Shaping a minibinder against an IS110 family transposase

The target was a transposase of the IS116/IS110/IS902 family from Bacilli, and the sequence used may represent a single domain of it. The binding site was a largely helical stretch and its neighbouring loops and strand, where exposed nonpolar side chains lay among polar and acidic ones.

Target sequence: MKCFVGLDVSSTKLDVCIMLSDTTTPFTASLPNDLVGASEIKKQILELNDIYSFERIVIGMEATSLYSFNPAMFFHEDSDLKALKVEVMVEQPNKIKKYREAFEENKNDTLDAFYIADYFRIERFSPAFLK

Starting binder sequence: SEEEKEIARLYNNVLKWGKENAEMYASMGLKSRGEVLKSQLEALAEKIVEERLTEEEVVQEMYDMFMDYMRKHQ

This is the structural model for those sequences.
Amino acid sequence: MKCFVGLDVSSTKLDVCIMLSDTTTPFTASLPNDLVGASEIKKQILELNDIYSFERIVIGMEATSLYSFNPAMFFHEDSDLKALKVEVMVEQPNKIKKYREAFEENKNDTLDAFYIADYFRIERFSPAFLK
Amino acid sequence: SEEEKEIARLYNNVLKWGKENAEMYASMGLKSRGEVLKSQLEALAEKIVEERLTEEEVVQEMYDMFMDYMRKHQ
């Protein structure tokens, strides 16, 4: 089982969708954009990994604003997530939008975190991947 | 003017982000990395004023800086 975490980041919020490779979404939330929210996402990843023993864990987001980089760097530097070989991916905003337009009809009532998770779940793109 | 207000907002936000990032890095035992990033962001903040960068251009500069950092610290 693979785990794909989509983050939609704003100045005040981290909207999260954890999507598995079978397209199920065991966790979705709107959390504060601070260490409390980031730590809750970390906790959920660790708890789900205890259940599924994920073969791959990706945390993906778009570089849409200045607010994306603190959570991205937290997840990249965290020692527990490093021990799980978590991959933090930050994509340029136009790529995910262009992908949606090319492969899906426009959706008006969508959770952006869900579409970000699905984008990375497909594994067809080479965003800035860190080993 | 509206452009000048936007430039000031971007300048202040980049400096604020740099301070918050350095504090986060210090709390993780990575103070020296946080100070390097903070210095780079201070240079970006001055570039915003000198070159009158738009928010899109500032976000691109930060993206490039982030990717370079992540590549160096795999």
């Amino acid at each position: 089982m693979k785990c794909f975490v989509g983050l939609d980041v704003s100045s005040t919020k981290l909207d999260v969708c954890i999507m598995l490779s079978d397209t199920t979404t065991p966790f979705t939330a709107s959390l504060p954009n601070d260490l409390v929210g980031a730590s809750e996402i970390k906790k959920q990843i660790l708890e789900l990994n205890d259940i599924y023993s994920f073969e791959r864990i990706v945390i993906g987001m778009e570089a849409t604003s200045l607010y994306s980089f603190n959570p991205a760097m937290f997840f990249h530097e965290d020692s527990d997530l490093k021990a799980l070989k978590v991959e933090v991916m930050v994509e340029q905003p136009n790529k995910i939008k262009k992908y949606r337009e090319a492969f899906e009809e426009n959706k008006n009532d969508t959770l952006d975190a869900f579409y970000i998770a699905d984008y990375f779940r497909i594994e067809r793109f080479s965003p800035a991947f860190l080993k | 003017s509206e452009e000048e207000k936007e430039i000031a907002r971007l300048y202040n936000n980049v400096l604020k982000w740099g301070k918050e990032n350095a504090e986060m890095y210090a709390s993780m035992g990575l103070k020296s990395r946080g100070e390097v990033l903070k210095s780079q962001l201070e240079a970006l903040a001055e570039k915003i004023v000198e070159e009158r960068l738009t928010e899109e251009e500032v976000v691109q500069e930060m993206y490039d800086m982030f990717m370079d950092y992540m590549r160096k610290h795999q």

All structures and binding effects were predicted from computer models of the interface, and none was measured.

The binder had 74 residues and three helices. Its first helix ran along target L66, F69, N70, M73 and F74, the following loop and second helix reached target E77, and its third helix covered target S65, F69, H76 and V90. Each variant was made from, and compared with, the best design so far, called the reference.

The first variant carried Y25F, in the first helix, where the tyrosine lay against target M73 and E77 and hydrogen-bonded to the latter. Predicted binding was improved, and this variant became the reference. Phenylalanine kept both contacts without the hydrogen bond, while binder M67 and M70 reached target F129. The hydroxyl may not have repaid the cost of removing it from water.

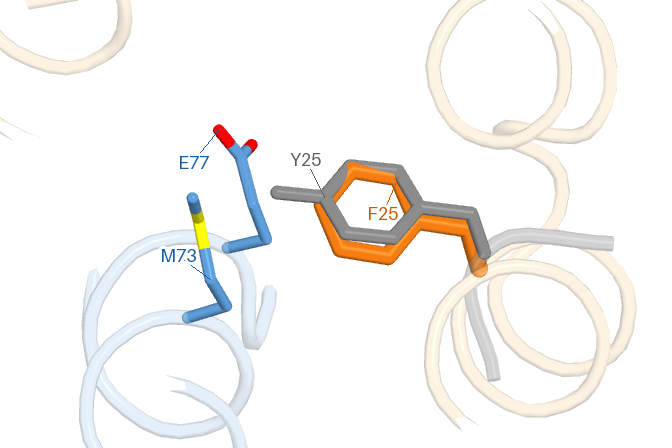
Y25F is shown with the old side chain in gray, the new one in orange, and target M73 and E77 in blue. Each close-up shows one of several predicted models, with close polar atoms joined by dashes; a bond that most other predictions lack is treated as absent in the text.

M28D replaced a methionine near the end of the first helix that touched target F74, E77 and D78. The modelled interface deteriorated sharply. Aspartate made no lasting contact with the target, probably because it was too short to reach F74 and brought a negative charge toward two acidic residues.

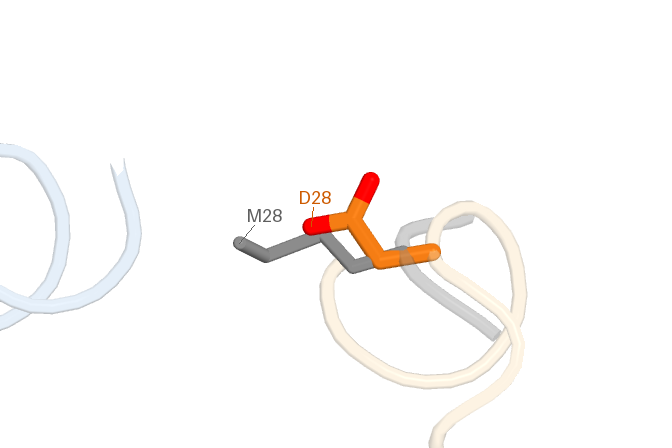
M28D is shown with the old binder laid onto the new pose.

W17Q+E20Q changed two residues in the first helix. The tryptophan had rested on target F69 and N70, and the glutamate had only grazed N70. Predicted binding was greatly improved, and both mutations entered the reference. Binder Q17 touched target L66 and Y67 and hydrogen-bonded to the L66 backbone, while binder Q20 stayed peripheral. Binder L41 and M65 now met target F69. Removing the bulky ring may have let the helices settle around F69, and losing a negative charge may also have helped, but neither mutation was tested alone.

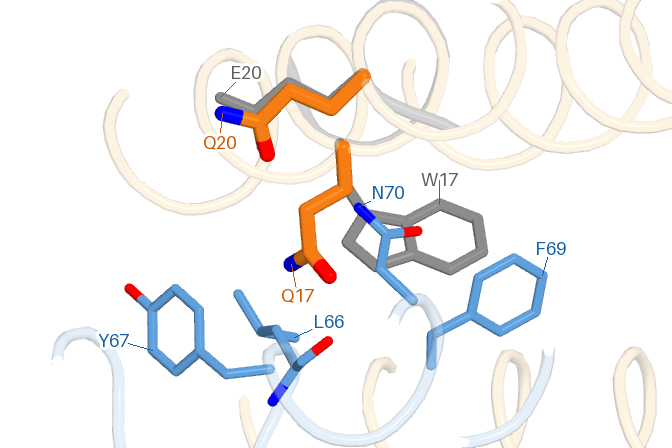
W17Q+E20Q is shown with target L66, Y67, F69 and N70.

V59I enlarged a valine in the third helix that contacted target T64, S65 and L66. Predicted binding was essentially unchanged, so valine was kept. Isoleucine still touched target S65 and L66, suggesting that an extra carbon fitted but added little.

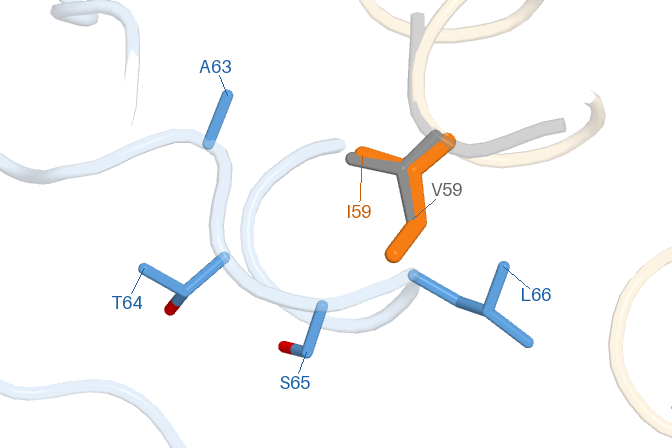
V59I is shown with target A63, T64, S65 and L66.

V59W put tryptophan in place of the same valine beside target T64, S65 and L66. Predicted binding was greatly reduced. Although the tryptophan hydrogen-bonded to the backbone of target A63 and S65, binder L10, L41 and Y63 lost contact with target L66, F69 and A63, respectively. The large ring probably disturbed the fit of the surrounding interface.

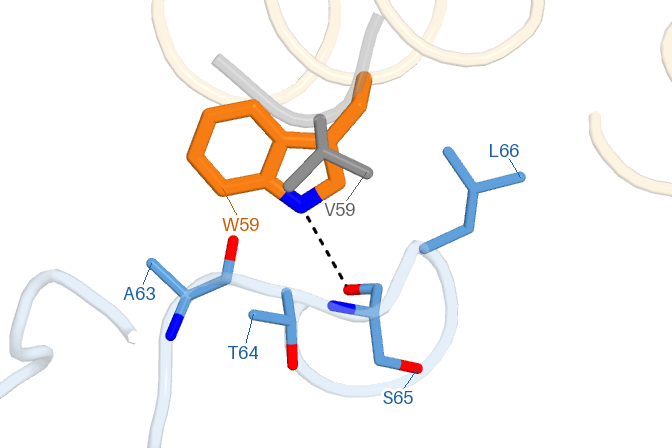
V59W is shown with target A63, T64, S65 and L66.

L30E+M62G altered a loop leucine next to target E77 and a third-helix methionine that lay on target L66 and F69. The modelled interface deteriorated severely, and the binder could not be placed reliably enough to assign contacts. Glutamate may have repelled target E77, while glycine removed a nonpolar side chain and may have destabilized the helix. Either could have been responsible.

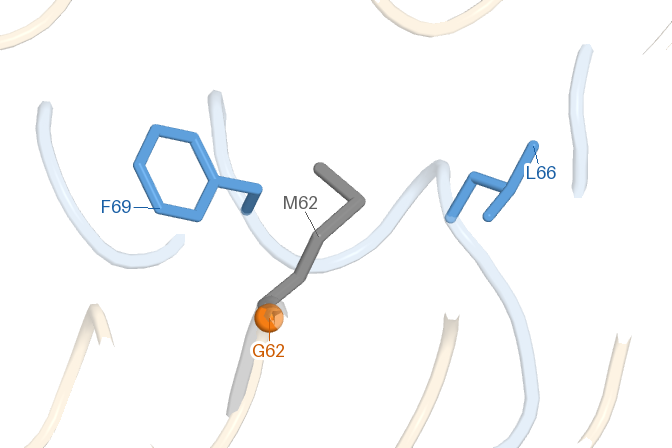
M62G is shown near target L66 and F69, with the variant laid onto the earlier design's pose.

M28H+M70L replaced two methionines, the first touching target F74, E77 and D78, and the second, in the third helix, touching target H76 and V88. A large reduction in predicted binding followed. Histidine kept the same neighbours and hydrogen-bonded to the backbone of target F74, while leucine met target H76 and L130. Binder M24 lost target M73. These contacts did not readily explain so large an effect, although flexible methionine may have fitted one or both sites better.

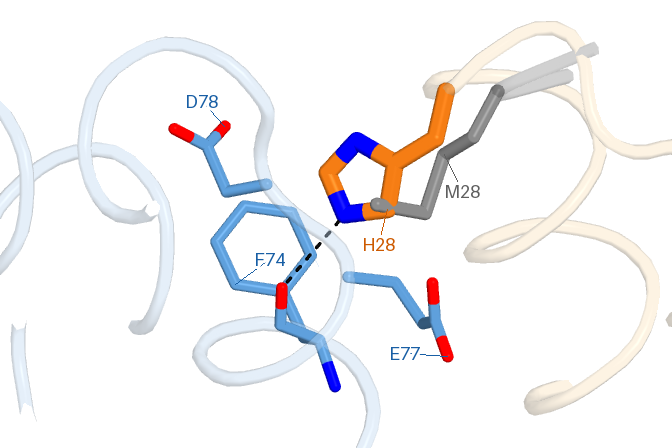
M28H is shown with target F74, E77 and D78.

In N21Y+F25R, both in the first helix, the asparagine had only brushed target F69, N70 and M73, and the phenylalanine had covered M73 and E77. Predicted binding was much reduced. Tyrosine contacted target N70 and M73, and arginine formed a salt bridge with target E77, but binder positions 24, 25 and 37 all lost target M73. An exposed charge pair may have been a poor exchange for nonpolar packing, or the tyrosine may have crowded its neighbours.

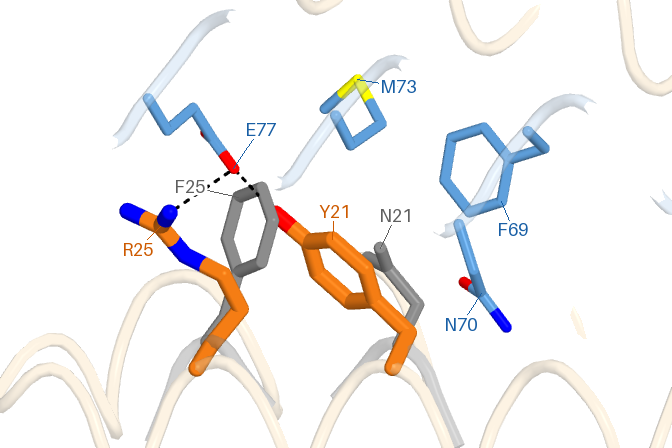
N21Y+F25R is shown with target F69, N70, M73 and E77.

Q17H exchanged the glutamine that touched target L66 and Y67 and bonded to the L66 backbone. The modelled interface deteriorated. Histidine touched target L66 and hydrogen-bonded to target N70, but binder L41 lost target F69, and binder L10 and V58 lost target L66. Considered alongside the earlier tryptophan, this suggested that a flexible amide suited the position better than a ring.

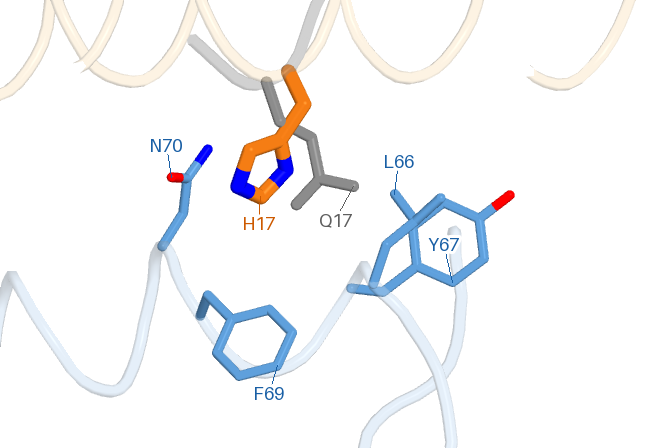
Q17H is shown with target L66, Y67, F69 and N70.

M24L changed a first-helix methionine spanning target M73 and F74. Predicted binding stayed about the same, and the reference was retained. Leucine touched only F74, while binder Q20 gained a hydrogen bond to target N70. The position apparently tolerated another nonpolar residue of similar size.

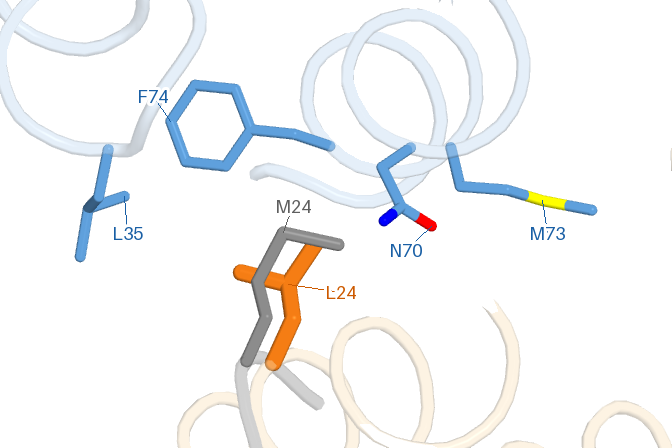
M24L is shown with target L35, N70, M73 and F74.

L30M+Y69F replaced the loop leucine beside target E77 and a third-helix tyrosine that touched target M73, H76 and E77 and hydrogen-bonded to E77. The modelled interface deteriorated markedly. Methionine preserved the loop's contact, but phenylalanine reached only M73, and the backbone of binder H73 lost its hydrogen bond to target H76. The missing hydroxyl was a plausible cause, though L30M could have contributed.

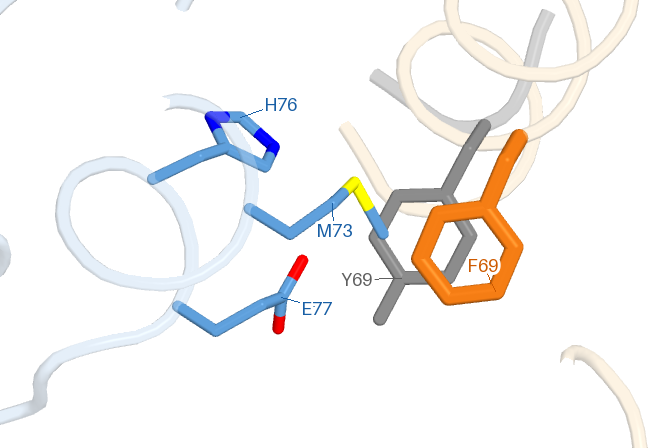
Y69F is shown with target M73, H76 and E77.

M24L+F25L placed leucines where methionine had touched target M73 and F74 and phenylalanine had touched target M73 and E77. There was no clear change in predicted binding, and the pair was not adopted. Both leucines contacted M73, and binder L24 also kept target F74. Nonpolar cover here seemed to matter more than an aromatic ring.

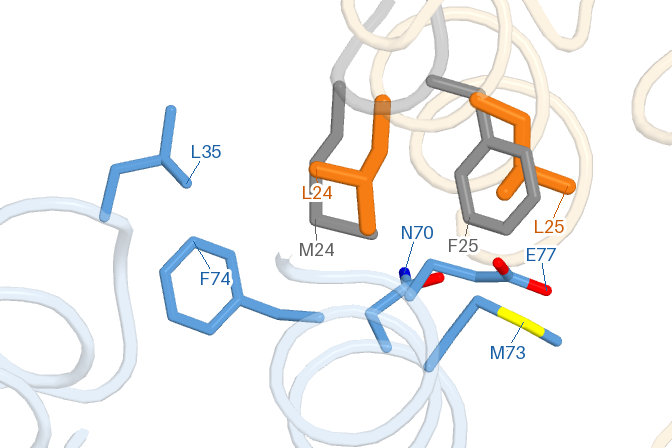
M24L+F25L is shown with target L35, N70, M73, F74 and E77.

F25L+Y69F altered two rings that contacted target M73 and E77, the tyrosine also touching target H76 and bonding to E77. Predicted binding was reduced. Each new residue touched M73 alone. Because F25L had been tolerated alongside M24L, and both variants containing Y69F fared worse, the tyrosine's hydrogen bond was probably useful, although Y69F was never tested alone.

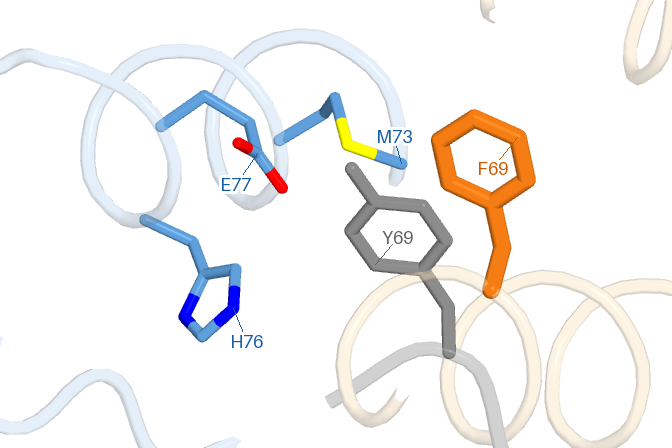
The Y69F mutation of this pair is shown with target M73, H76 and E77.

L41Y+H73E changed a second-helix leucine on target F69 and a histidine in the binder's tail whose backbone bonded to target H76. The modelled interface was about as favorable as before, and the reference stood. Tyrosine hydrogen-bonded to target N70, as did binder Q17 and N21, while glutamate only skimmed target H76. Gains and losses may have cancelled.

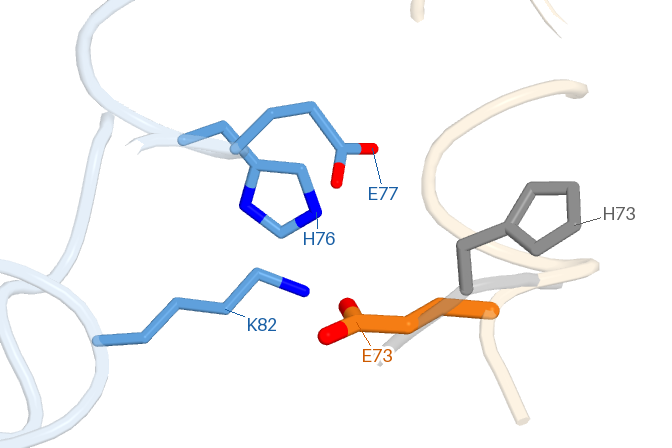
H73E is shown with target H76, E77 and K82.

Q20N+Q60T shortened a first-helix glutamine at the edge of target N70 and replaced a third-helix glutamine that lacked a persistent partner on the target. Predicted binding was effectively unchanged, and neither mutation was kept. The new residues were just as peripheral as the old, which probably explained the result.

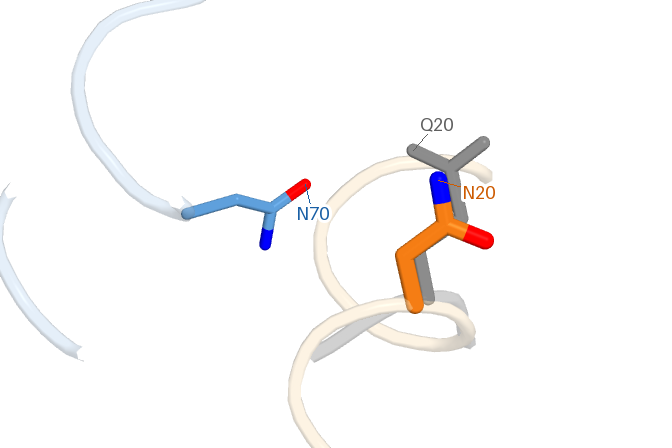
Q20N is shown with target N70.

F25N+V59A replaced the phenylalanine on target M73 and E77 and the valine on target T64, S65 and L66. Predicted binding was strongly reduced. Asparagine held no stable contact, alanine kept only T64, and binder M24 lost target M73. Removing nonpolar surface at both ends of the site was the likely cause, though the two effects could not be separated.

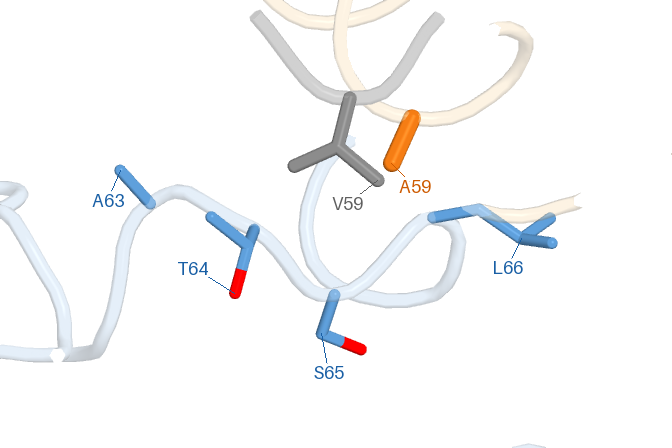
V59A is shown with target A63, T64, S65 and L66.

N13Q+F66M changed a first-helix asparagine that touched target L66 and hydrogen-bonded to target Y67, and a third-helix phenylalanine set among target F69, A72, M73 and V90. The modelled interface improved, and both mutations were kept. Glutamine retained L66 without the hydrogen bond, and methionine retained all the ring's neighbours. Binder Q17 moved its hydrogen bond from the target L66 backbone to target N70, binder Q20 also bonded to N70, and binder Y63 reached target Q92. Methionine may have adapted better to the nonpolar patch, but the gain could not be assigned to either mutation alone.

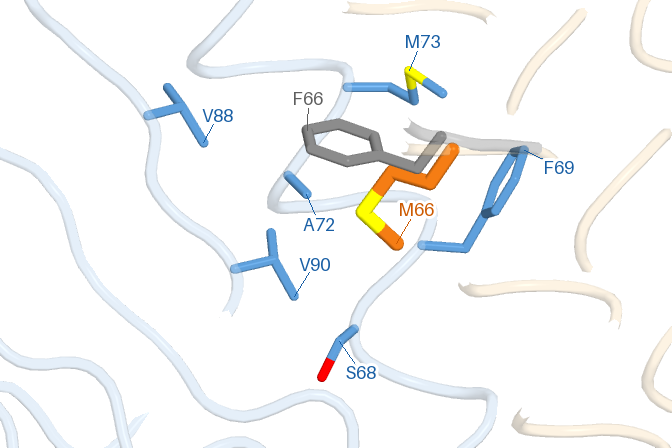
F66M is shown with target S68, F69, A72, M73, V88 and V90.

The best design overall was therefore N13Q+W17Q+E20Q+Y25F+F66M, whose predicted binding was greatly improved over the start and whose interface was modelled with confidence.

Final binder sequence: SEEEKEIARLYNQVLKQGKQNAEMFASMGLKSRGEVLKSQLEALAEKIVEERLTEEEVVQEMYDMMMDYMRKHQ

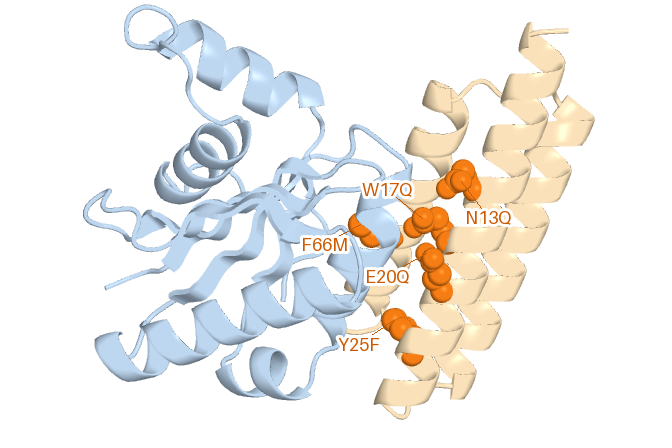
The final complex is shown with the target in pale blue, the binder in pale orange, and side chains that differ from the start as orange spheres.

Taken together, the predictions favored a binder that covered target L66, F69, M73 and F74 with nonpolar side chains of suitable size. This meant methionine or leucine at binder position 24, phenylalanine at 25 (or leucine, alongside L24), and valine or isoleucine at 59. The best design also had methionines at 28, 62, 66 and 70, although the evidence for the last three came only from paired mutations. Among polar contacts, the models favored glutamines at binder positions 17 and 20 near target N70, with asparagine tolerated at 20, and a tyrosine at 69 bonded to target E77. Binder R33 formed a salt bridge with that glutamate and binder Y63 lay against target V90, but neither was varied.

The predictions argued against rings at binder position 17, tryptophan at 59, and aspartate at 28 beside target E77 and D78. With less certainty, they also disfavored glutamate at binder position 30, glycine at 62, charged or small polar residues at 25, and loss of the hydroxyl at 69. A new hydrogen bond or salt bridge did not reliably improve predicted binding, especially when nonpolar packing was lost along with it.